Client: Which surface does this 64-residue minibinder cover on its target, a putative secreted protein from the tick *Amblyomma triste*? The sequence may be one domain of it.
Target sequence: MIFTLLTCLCVIATAAGEDTDGDLDWSVLDIHSMVNVRETLVVHQRTHSTKTQYHCQSAKRVDQSAAQVERKDKSETYLYTLRARNDTTEEHKYVQGNVKVTIEKYGKYQNKTRATYKDSKEITFQIYLWKKDDSNSCFVTFVDKSNGRQGCELISTVSTKDKDHQDCKDFFDQHCLGERVTLYQEGCQYN
Starting design: QPETLMEFFIRRWKRRRARFPGYVEPIIENPKSILLVFPGDPNAAPPDPDDAADEARIRELEER

Predicted structure:
């Protein structure tokens, strides 16, 4: 009888646990939670590239993303439109460009994910998802750059851009170091 | 007990800030820079003697 109860507890714990994906390594989430969002993502604040005159930063998946390579065995690629308002002049024009974002699997069991893209042929961005809310409406990412710079981004969906997002904001304030720039400002227009 | 990848990134971040006090993010990373090609990166961080060890540690942590 005692072994049966212990066996049931172990099975329940095993069946309930998804520990290999996040609970034992609470610092890295499956980035598909953010990548699967099809609406525009708004960057509210970041702690890198802080001396900028480009505001209202956003990213949106292009619906015509290429056919996916098998996720279990290989990385997969999506096309994103990055958009920002150029405030270096009084025209305040929006500029945009497309980047190819690759999702990489890593770890002993190839069950952890990160994203990568290049903003020039010299600078690679590696992006880790550190925090999200339950409804996948806010995110905190860590960005590691091949130029030795690093930082966080506080992100929301455009439909929730005016929500408090307390859990994501508190995480960002607590764990993200360095100076901050606020990119979501009065008058920002998102697609 | 073991160090996580996130804990390593924060530890490296703190070390870099302490080692290069007063270091200021240089001017502008923006959507336009995605389209520009530069020989070299004027926004690069100062060289850190521990960069090679950090890269090796990241690879080790990623294999967990």
């Amino acid at each position: 009888m005692i072994f049966t109860l212990l066996t049931c507890l172990c099975v329940i714990a095993t069946a309930a646990g998804e520990d290999t994906d996040g609970d034992l390594d609470w610092s890295v989430l499956d980035i598909h939670s953010m990548v699967n969002v099809r609406e525009t993502l708004v960057v509210h604040q970041r702690t890198h590239s802080t001396k900028t005159q480009y505001h209202c930063q956003s990213a949106k998946r292009v619906d015509q993303s290429a056919a996916q390579v098998e996720r279990k065995d290989k990385s997969e690629t999506y096309l994103y439109t990055l958009r920002a308002r150029n405030d270096t002049t009084e025209e305040h024009k929006y500029v945009q460009g497309n980047v190819k974002v690759t999702i990489e699997k890593y770890g002993k069991y190839q069950n952890k994910t990160r994203a990568t893209y290049k903003d020039s042929k010299e600078i690679t961005f590696q992006i880790y998802l550190w925090k999200k809310d339950d409804s996948n409406s806010c995110f905190v990412t860590f960005v590691d750059k091949s130029n030795g710079r690093q930082g966080c981004e506080l992100i929301s969906t455009v439909s929730t851009k005016d929500k408090d997002h307390q859990d994501c904001k508190d995480f960002f304030d607590q764990h993200c170091l360095g100076e901050r720039v606020t990119l979501y400002q009065e008058g920002c227009q998102y697609n | 007990q073991p160090e996580t990848l996130m804990e390593f990134f924060i530890r490296r971040w703190k070390r870099r800030r302490a080692r290069f006090p007063g270091y200021v993010e240089p001017i502008i990373e923006n959507p336009k820079s995605i389209l520009l090609v530069f020989p070299g990166d004027p926004n690069a961080a100062p060289p850190d003697p521990d960069d090679a060890a950090d890269e090796a540690r990241i690879r080790e942590l990623e294999e967990r």

Consultant: Mostly the face of a β-sheet, with nearby loops and a short helix. Target residues Y106, Y128, W130 and F142 form a greasy, aromatic stretch, with L177 at one edge and charged D144, R149 and R114 around it. The binder's helix 1 lies here: L5, M6, F9, I10 and W13 supply nonpolar contacts, while R12 pairs with D144. Its helix 3 reaches Y106 and R114. Structures and outcomes alike are computed from modelled complexes; nothing here is measured.

Client: Take I27Y first. What does the loop residue I27 do?

Consultant: It only grazes target K51. The predicted effect of the edit is neutral, so the working design stays as it is. Y27 reaches S49 and K51, but the binder shifts, and E25 loses its salt bridge with R149 while Y23 loses a hydrogen bond there. Those losses may offset the larger side chain's gains.

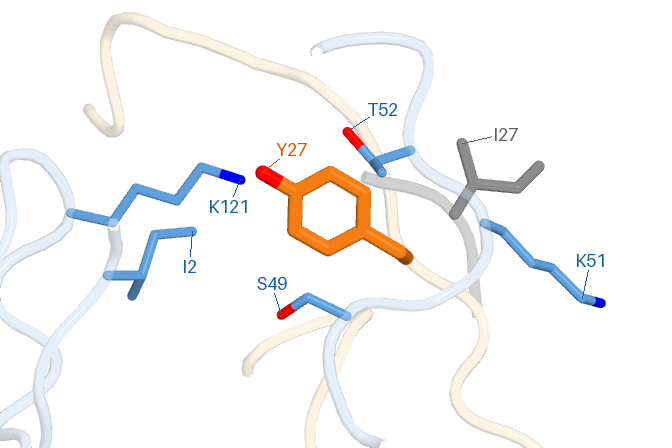
Close-up of I27Y near target S49 and K51, with the old side chain gray, the new one orange and the target blue. Each close-up shows one of several predicted models, with close polar atoms joined by dashes; a bond that most other predictions lack is treated as absent in the text.

Client: The next candidate joins F9M/R12Q, both in helix 1.

Consultant: F9 sits against Y128, W130 and F142; R12 has its salt bridge with D144 and a hydrogen bond to Q150. The predicted effect is strongly negative, and the working design is kept. The model finds no reliable placement, so new contacts can't be described. Losing an aromatic ring and a positive charge together is a plausible cause, but the two can't be separated.

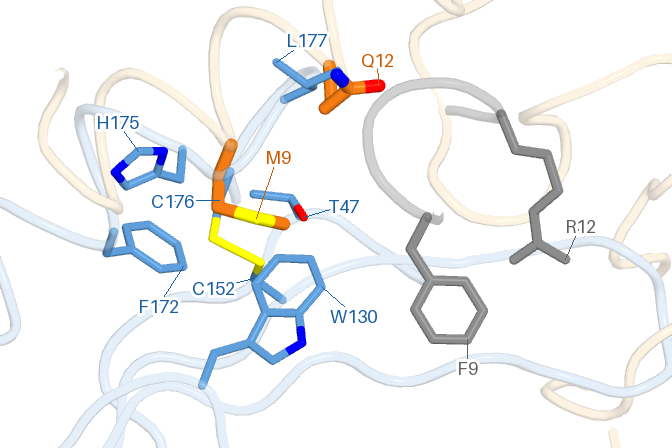
Close-up of F9M and R12Q, with target W130, C152 and L177 among the residues drawn.

Client: And E7R/A44S?

Consultant: E7, in helix 1, makes only slight contact with W26, and A44, in a loop, rests against N147. Here too the predicted effect is strongly negative, and neither edit is carried forward. The binder's position is left uncertain. Such modest contacts don't explain so large a drop.

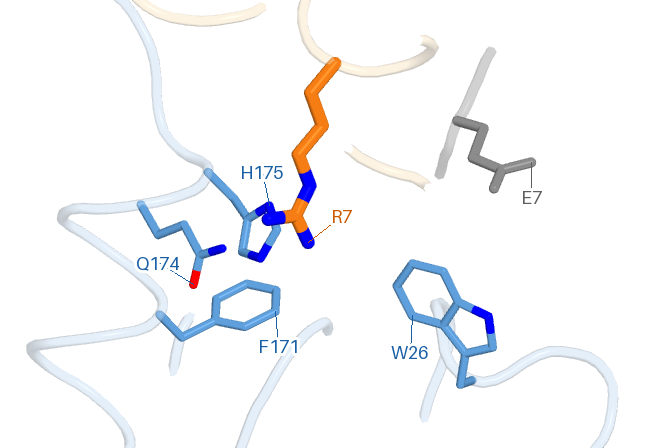
Close-up of E7R near target W26, F171 and H175.

Client: What about R17P, further along helix 1, where R17 lies against L177?

Consultant: Negative, plainly so, is the predicted effect; R17 stays. P17 has no lasting contact with the target, and R16 loses its hydrogen bond to the backbone of G148. Proline fits poorly within a helix, which probably contributes.

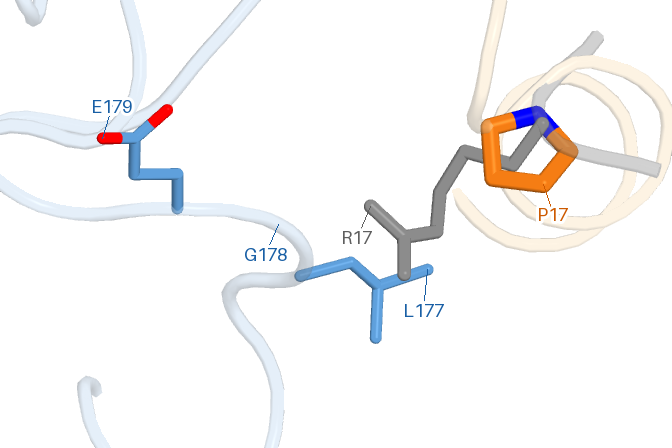
Close-up of R17P near target L177, G178 and E179.

Client: The same position comes up in R17L/V37I. V37, in helix 2, has no steady target contact.

Consultant: This time the predicted effect is positive, and both edits enter the working design. L17 touches L177 and G178, and I37 reaches L82. Nonpolar side chains likely suit these nonpolar neighbors, though the pair doesn't show which edit matters more.

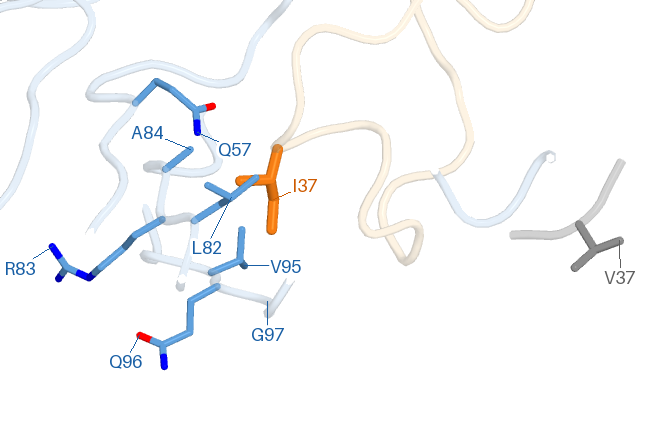
Close-up of V37I near target L82, V95 and G97.

Client: Now R12V/E25Q. R12 still pairs with D144 and bonds to Q150. And E25?

Consultant: E25, in a loop, lies against R149, and its side chain bonds to the backbone of S49. The predicted effect is strongly negative, so the candidate is dropped. No dependable pose emerges. Both edits remove a charge, and valine can't replace arginine's pairing with D144; that may be why, but neither edit is tested alone.

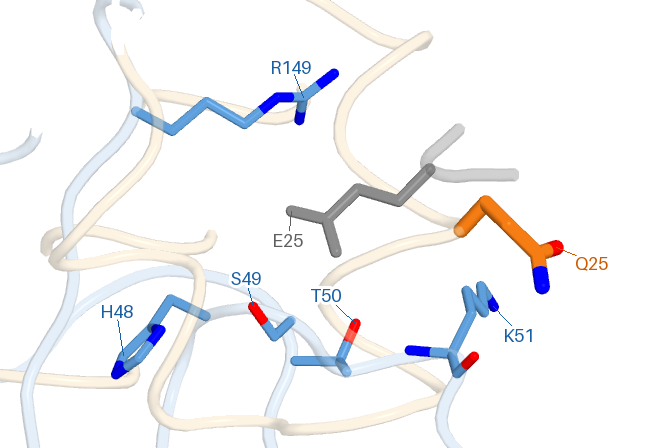
Close-up of E25Q near target S49, K51 and R149.

Client: I10Q/W13Q changes two nonpolar helix 1 residues. I10 meets W130, and W13 spans W130, F142, Q150, G151, C152, C176 and L177.

Consultant: The predicted effect is negative, and the working design doesn't change. Q10 bonds to the backbone of H175. Q13 keeps Q150 and L177, with a hydrogen bond to the latter's backbone, but loses the other five neighbors. The new polar bonds probably don't repay the lost nonpolar contact.

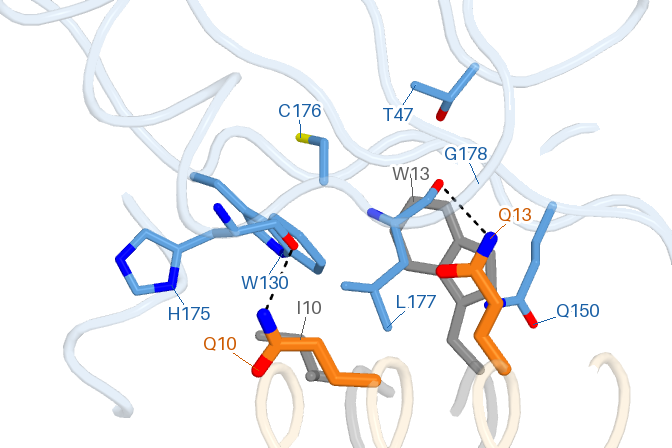
Close-up of I10Q and W13Q near target W130, H175 and L177.

Client: W13 appears again in W13D/E62Q. What does E62 contribute?

Consultant: E62, in helix 3, touches Y106, forms a salt bridge with R114, bonds to Y128 and makes a backbone-to-backbone bond with G107. For the pair, the predicted effect is strongly negative; both original residues remain. The model can't place this binder with confidence. A small, charged aspartate is a poor stand-in for tryptophan among nonpolar neighbors, a likely factor, though E62Q may add to the damage.

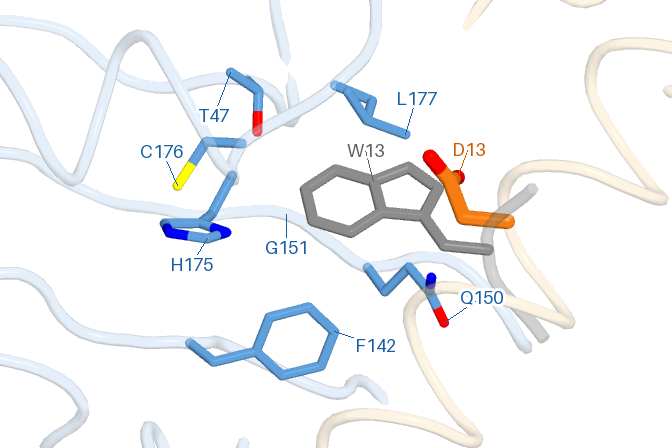
Close-up of W13D near target F142, Q150 and L177.

Client: M6L/R16Y next, both in helix 1.

Consultant: M6 touches S27, W130 and F171, while R16's side chain bonds to the backbone of G148. Again the predicted effect is strongly negative, and the candidate is set aside. Its pose is unresolved. Tyrosine lacks arginine's charge and M6L is a mild swap, but the contacts can't assign the blame.

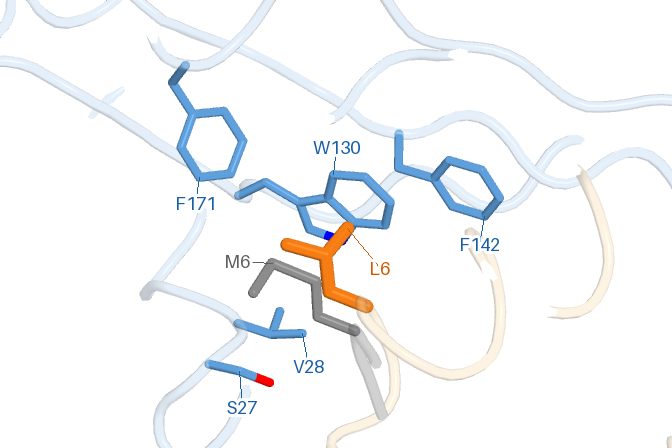
Close-up of M6L near target S27, W130 and F171.

Client: R12K/E62D keeps both charges: R12 faces D144 and Q150, and E62 faces R114, Y106, Y128 and G107. How does it fare?

Consultant: Its predicted effect is strongly negative, and the working design stands. There is no trustworthy pose to read. Since the charges are preserved, charge alone can't explain the result; the changed size and shape of the side chains may matter.

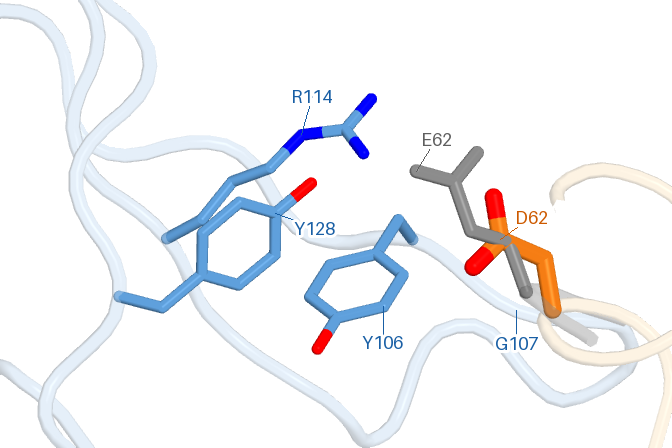
Close-up of E62D near target Y106, R114 and Y128.

Client: Then E62L, on its own, which takes away the charge facing R114?

Consultant: The predicted effect is positive, and L62 joins the working design. It keeps Y106 and the backbone bond with G107, but gives up the salt bridge with R114 and the bond to Y128. Nonpolar contact with Y106 seems to be worth more here than those polar links.

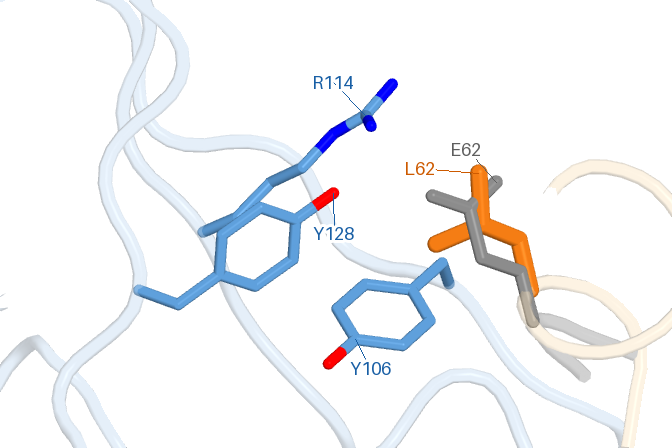
Close-up of E62L near target Y106, R114 and Y128.

Client: R16A/D41E pairs helix 1 with a loop. R16 bonds to the backbone of G148, and D41 bonds to N147.

Consultant: A strongly negative predicted effect, so neither edit is kept. A16 scarcely reaches G148 and Q150. E41 gains a salt bridge with R149, yet the binder shifts, costing L5 its contact with Y106 and L62 its backbone bond with G107. Alanine is too short to replace arginine's reach, which may be part of the cause.

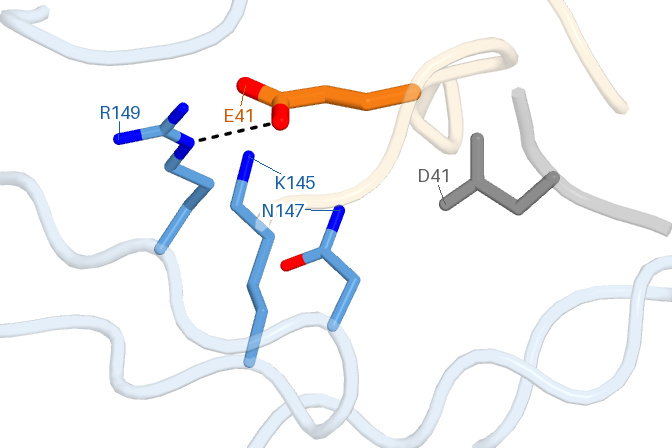
Close-up of D41E near target K145, N147 and R149.

Client: I27Y returns, now as I27Y/P39F. I27 touches K51, and P39, in helix 2, has no steady contact.

Consultant: The predicted effect is strongly positive, and both edits are carried forward. F39 reaches Y117, F125, I127, V143 and K145, while its backbone bonds to S49 and K145. Y27 touches K51 and Q53, with a hydrogen bond to Q53. The large aromatic ring in a mostly nonpolar pocket is the likelier driver, since I27Y alone was neutral in an earlier background, but P39F isn't tested by itself.

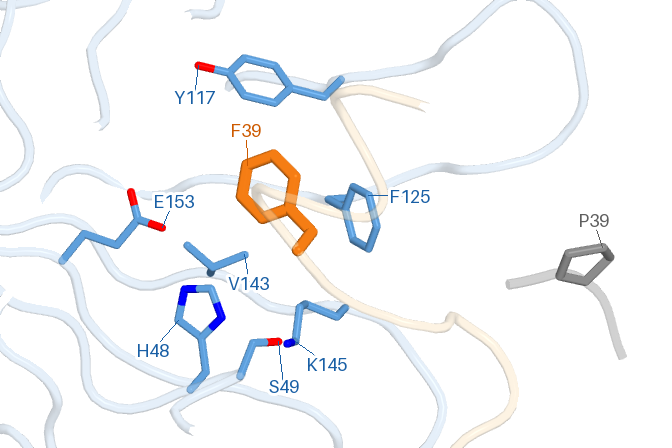
Close-up of P39F near target Y117, F125, V143 and K145.

Client: Does F39Y, which adds a hydroxyl to that ring, change anything?

Consultant: Essentially nothing: the predicted effect is neutral, and F39 stays. Y39 keeps most of the pocket and both backbone bonds, loses I127, and gains contact with H48 and a hydrogen bond to Y117. That bond may roughly balance the cost of placing a polar group there.

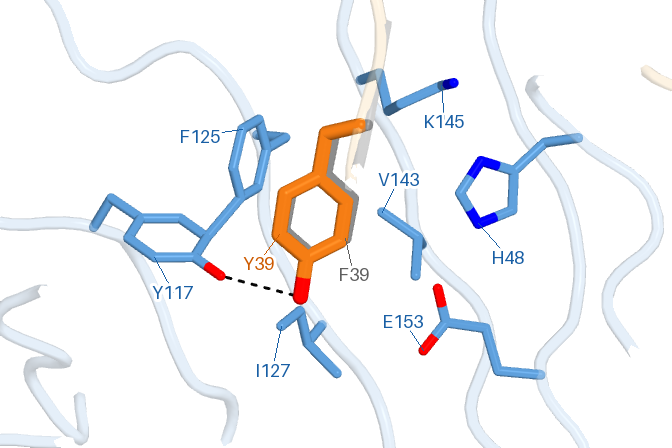
Close-up of F39Y near target Y117, F125, I127 and V143.

Client: And D41E alone? D41 now bonds to R149 through its backbone.

Consultant: The predicted effect is neutral once more, and D41 is retained. E41 keeps the same backbone bond, though F9 loses its contact with D144. A bond made by the backbone depends little on the side chain, and the charge is unchanged. This also makes R16A the likelier culprit in the earlier pair, although the background differs.

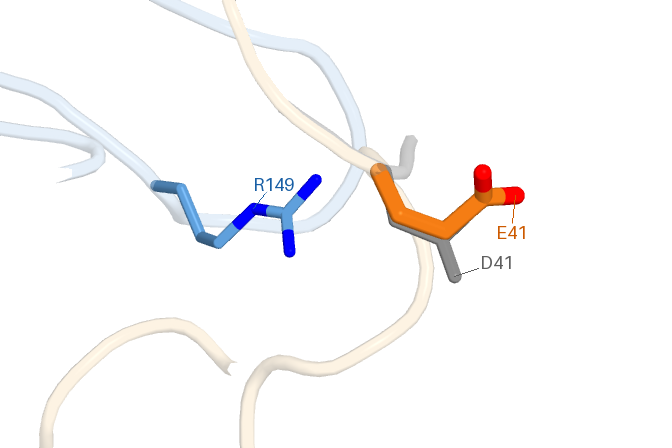
Close-up of D41E near target R149.

Client: So which design is the overall best?

Consultant: The one carrying R17L/I27Y/V37I/P39F/E62L. Its predicted improvement over the start is large, and its modelled interface is confident.
Final design: QPETLMEFFIRRWKRRLARFPGYVEPYIENPKSILLIFFGDPNAAPPDPDDAADEARIRELLER

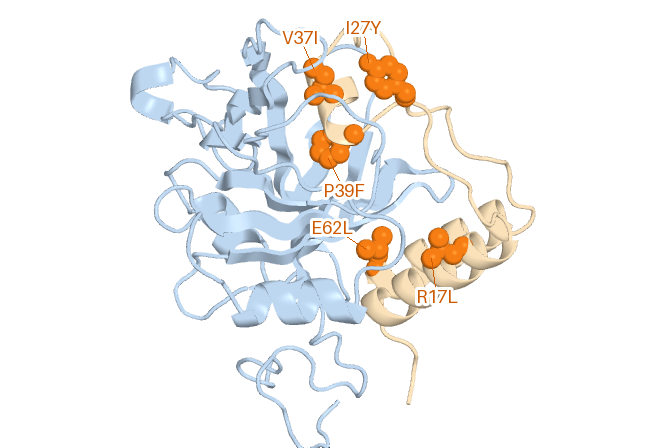
The whole final complex, with the target pale blue, the binder pale orange and the changed side chains as orange spheres.

Client: What does this target want from a binder?

Consultant: The predictions favor a nonpolar helix 1 against the aromatic stretch. Position 13 is best kept as tryptophan: glutamine and aspartate both came with losses, though always beside another edit. F9, I10 and M6 also look worth keeping, on similarly shared evidence. At 17, leucine suits L177, while proline is to be avoided.

Keep R12 opposite D144; glutamine, valine and lysine all appeared in strongly negative pairs, so even a like-charged swap is risky. R16, beside G148, and E25, near S49, deserve the same caution.

Position 39 wants a large aromatic: phenylalanine and tyrosine are predicted to be equivalent in the pocket lined by Y117, F125 and V143. Position 62 favors leucine against Y106, even at the price of a salt bridge. Position 41 tolerates either acid. The broader lesson is to fill nonpolar pockets first, and not to assume that an added polar bond makes up for lost nonpolar contact.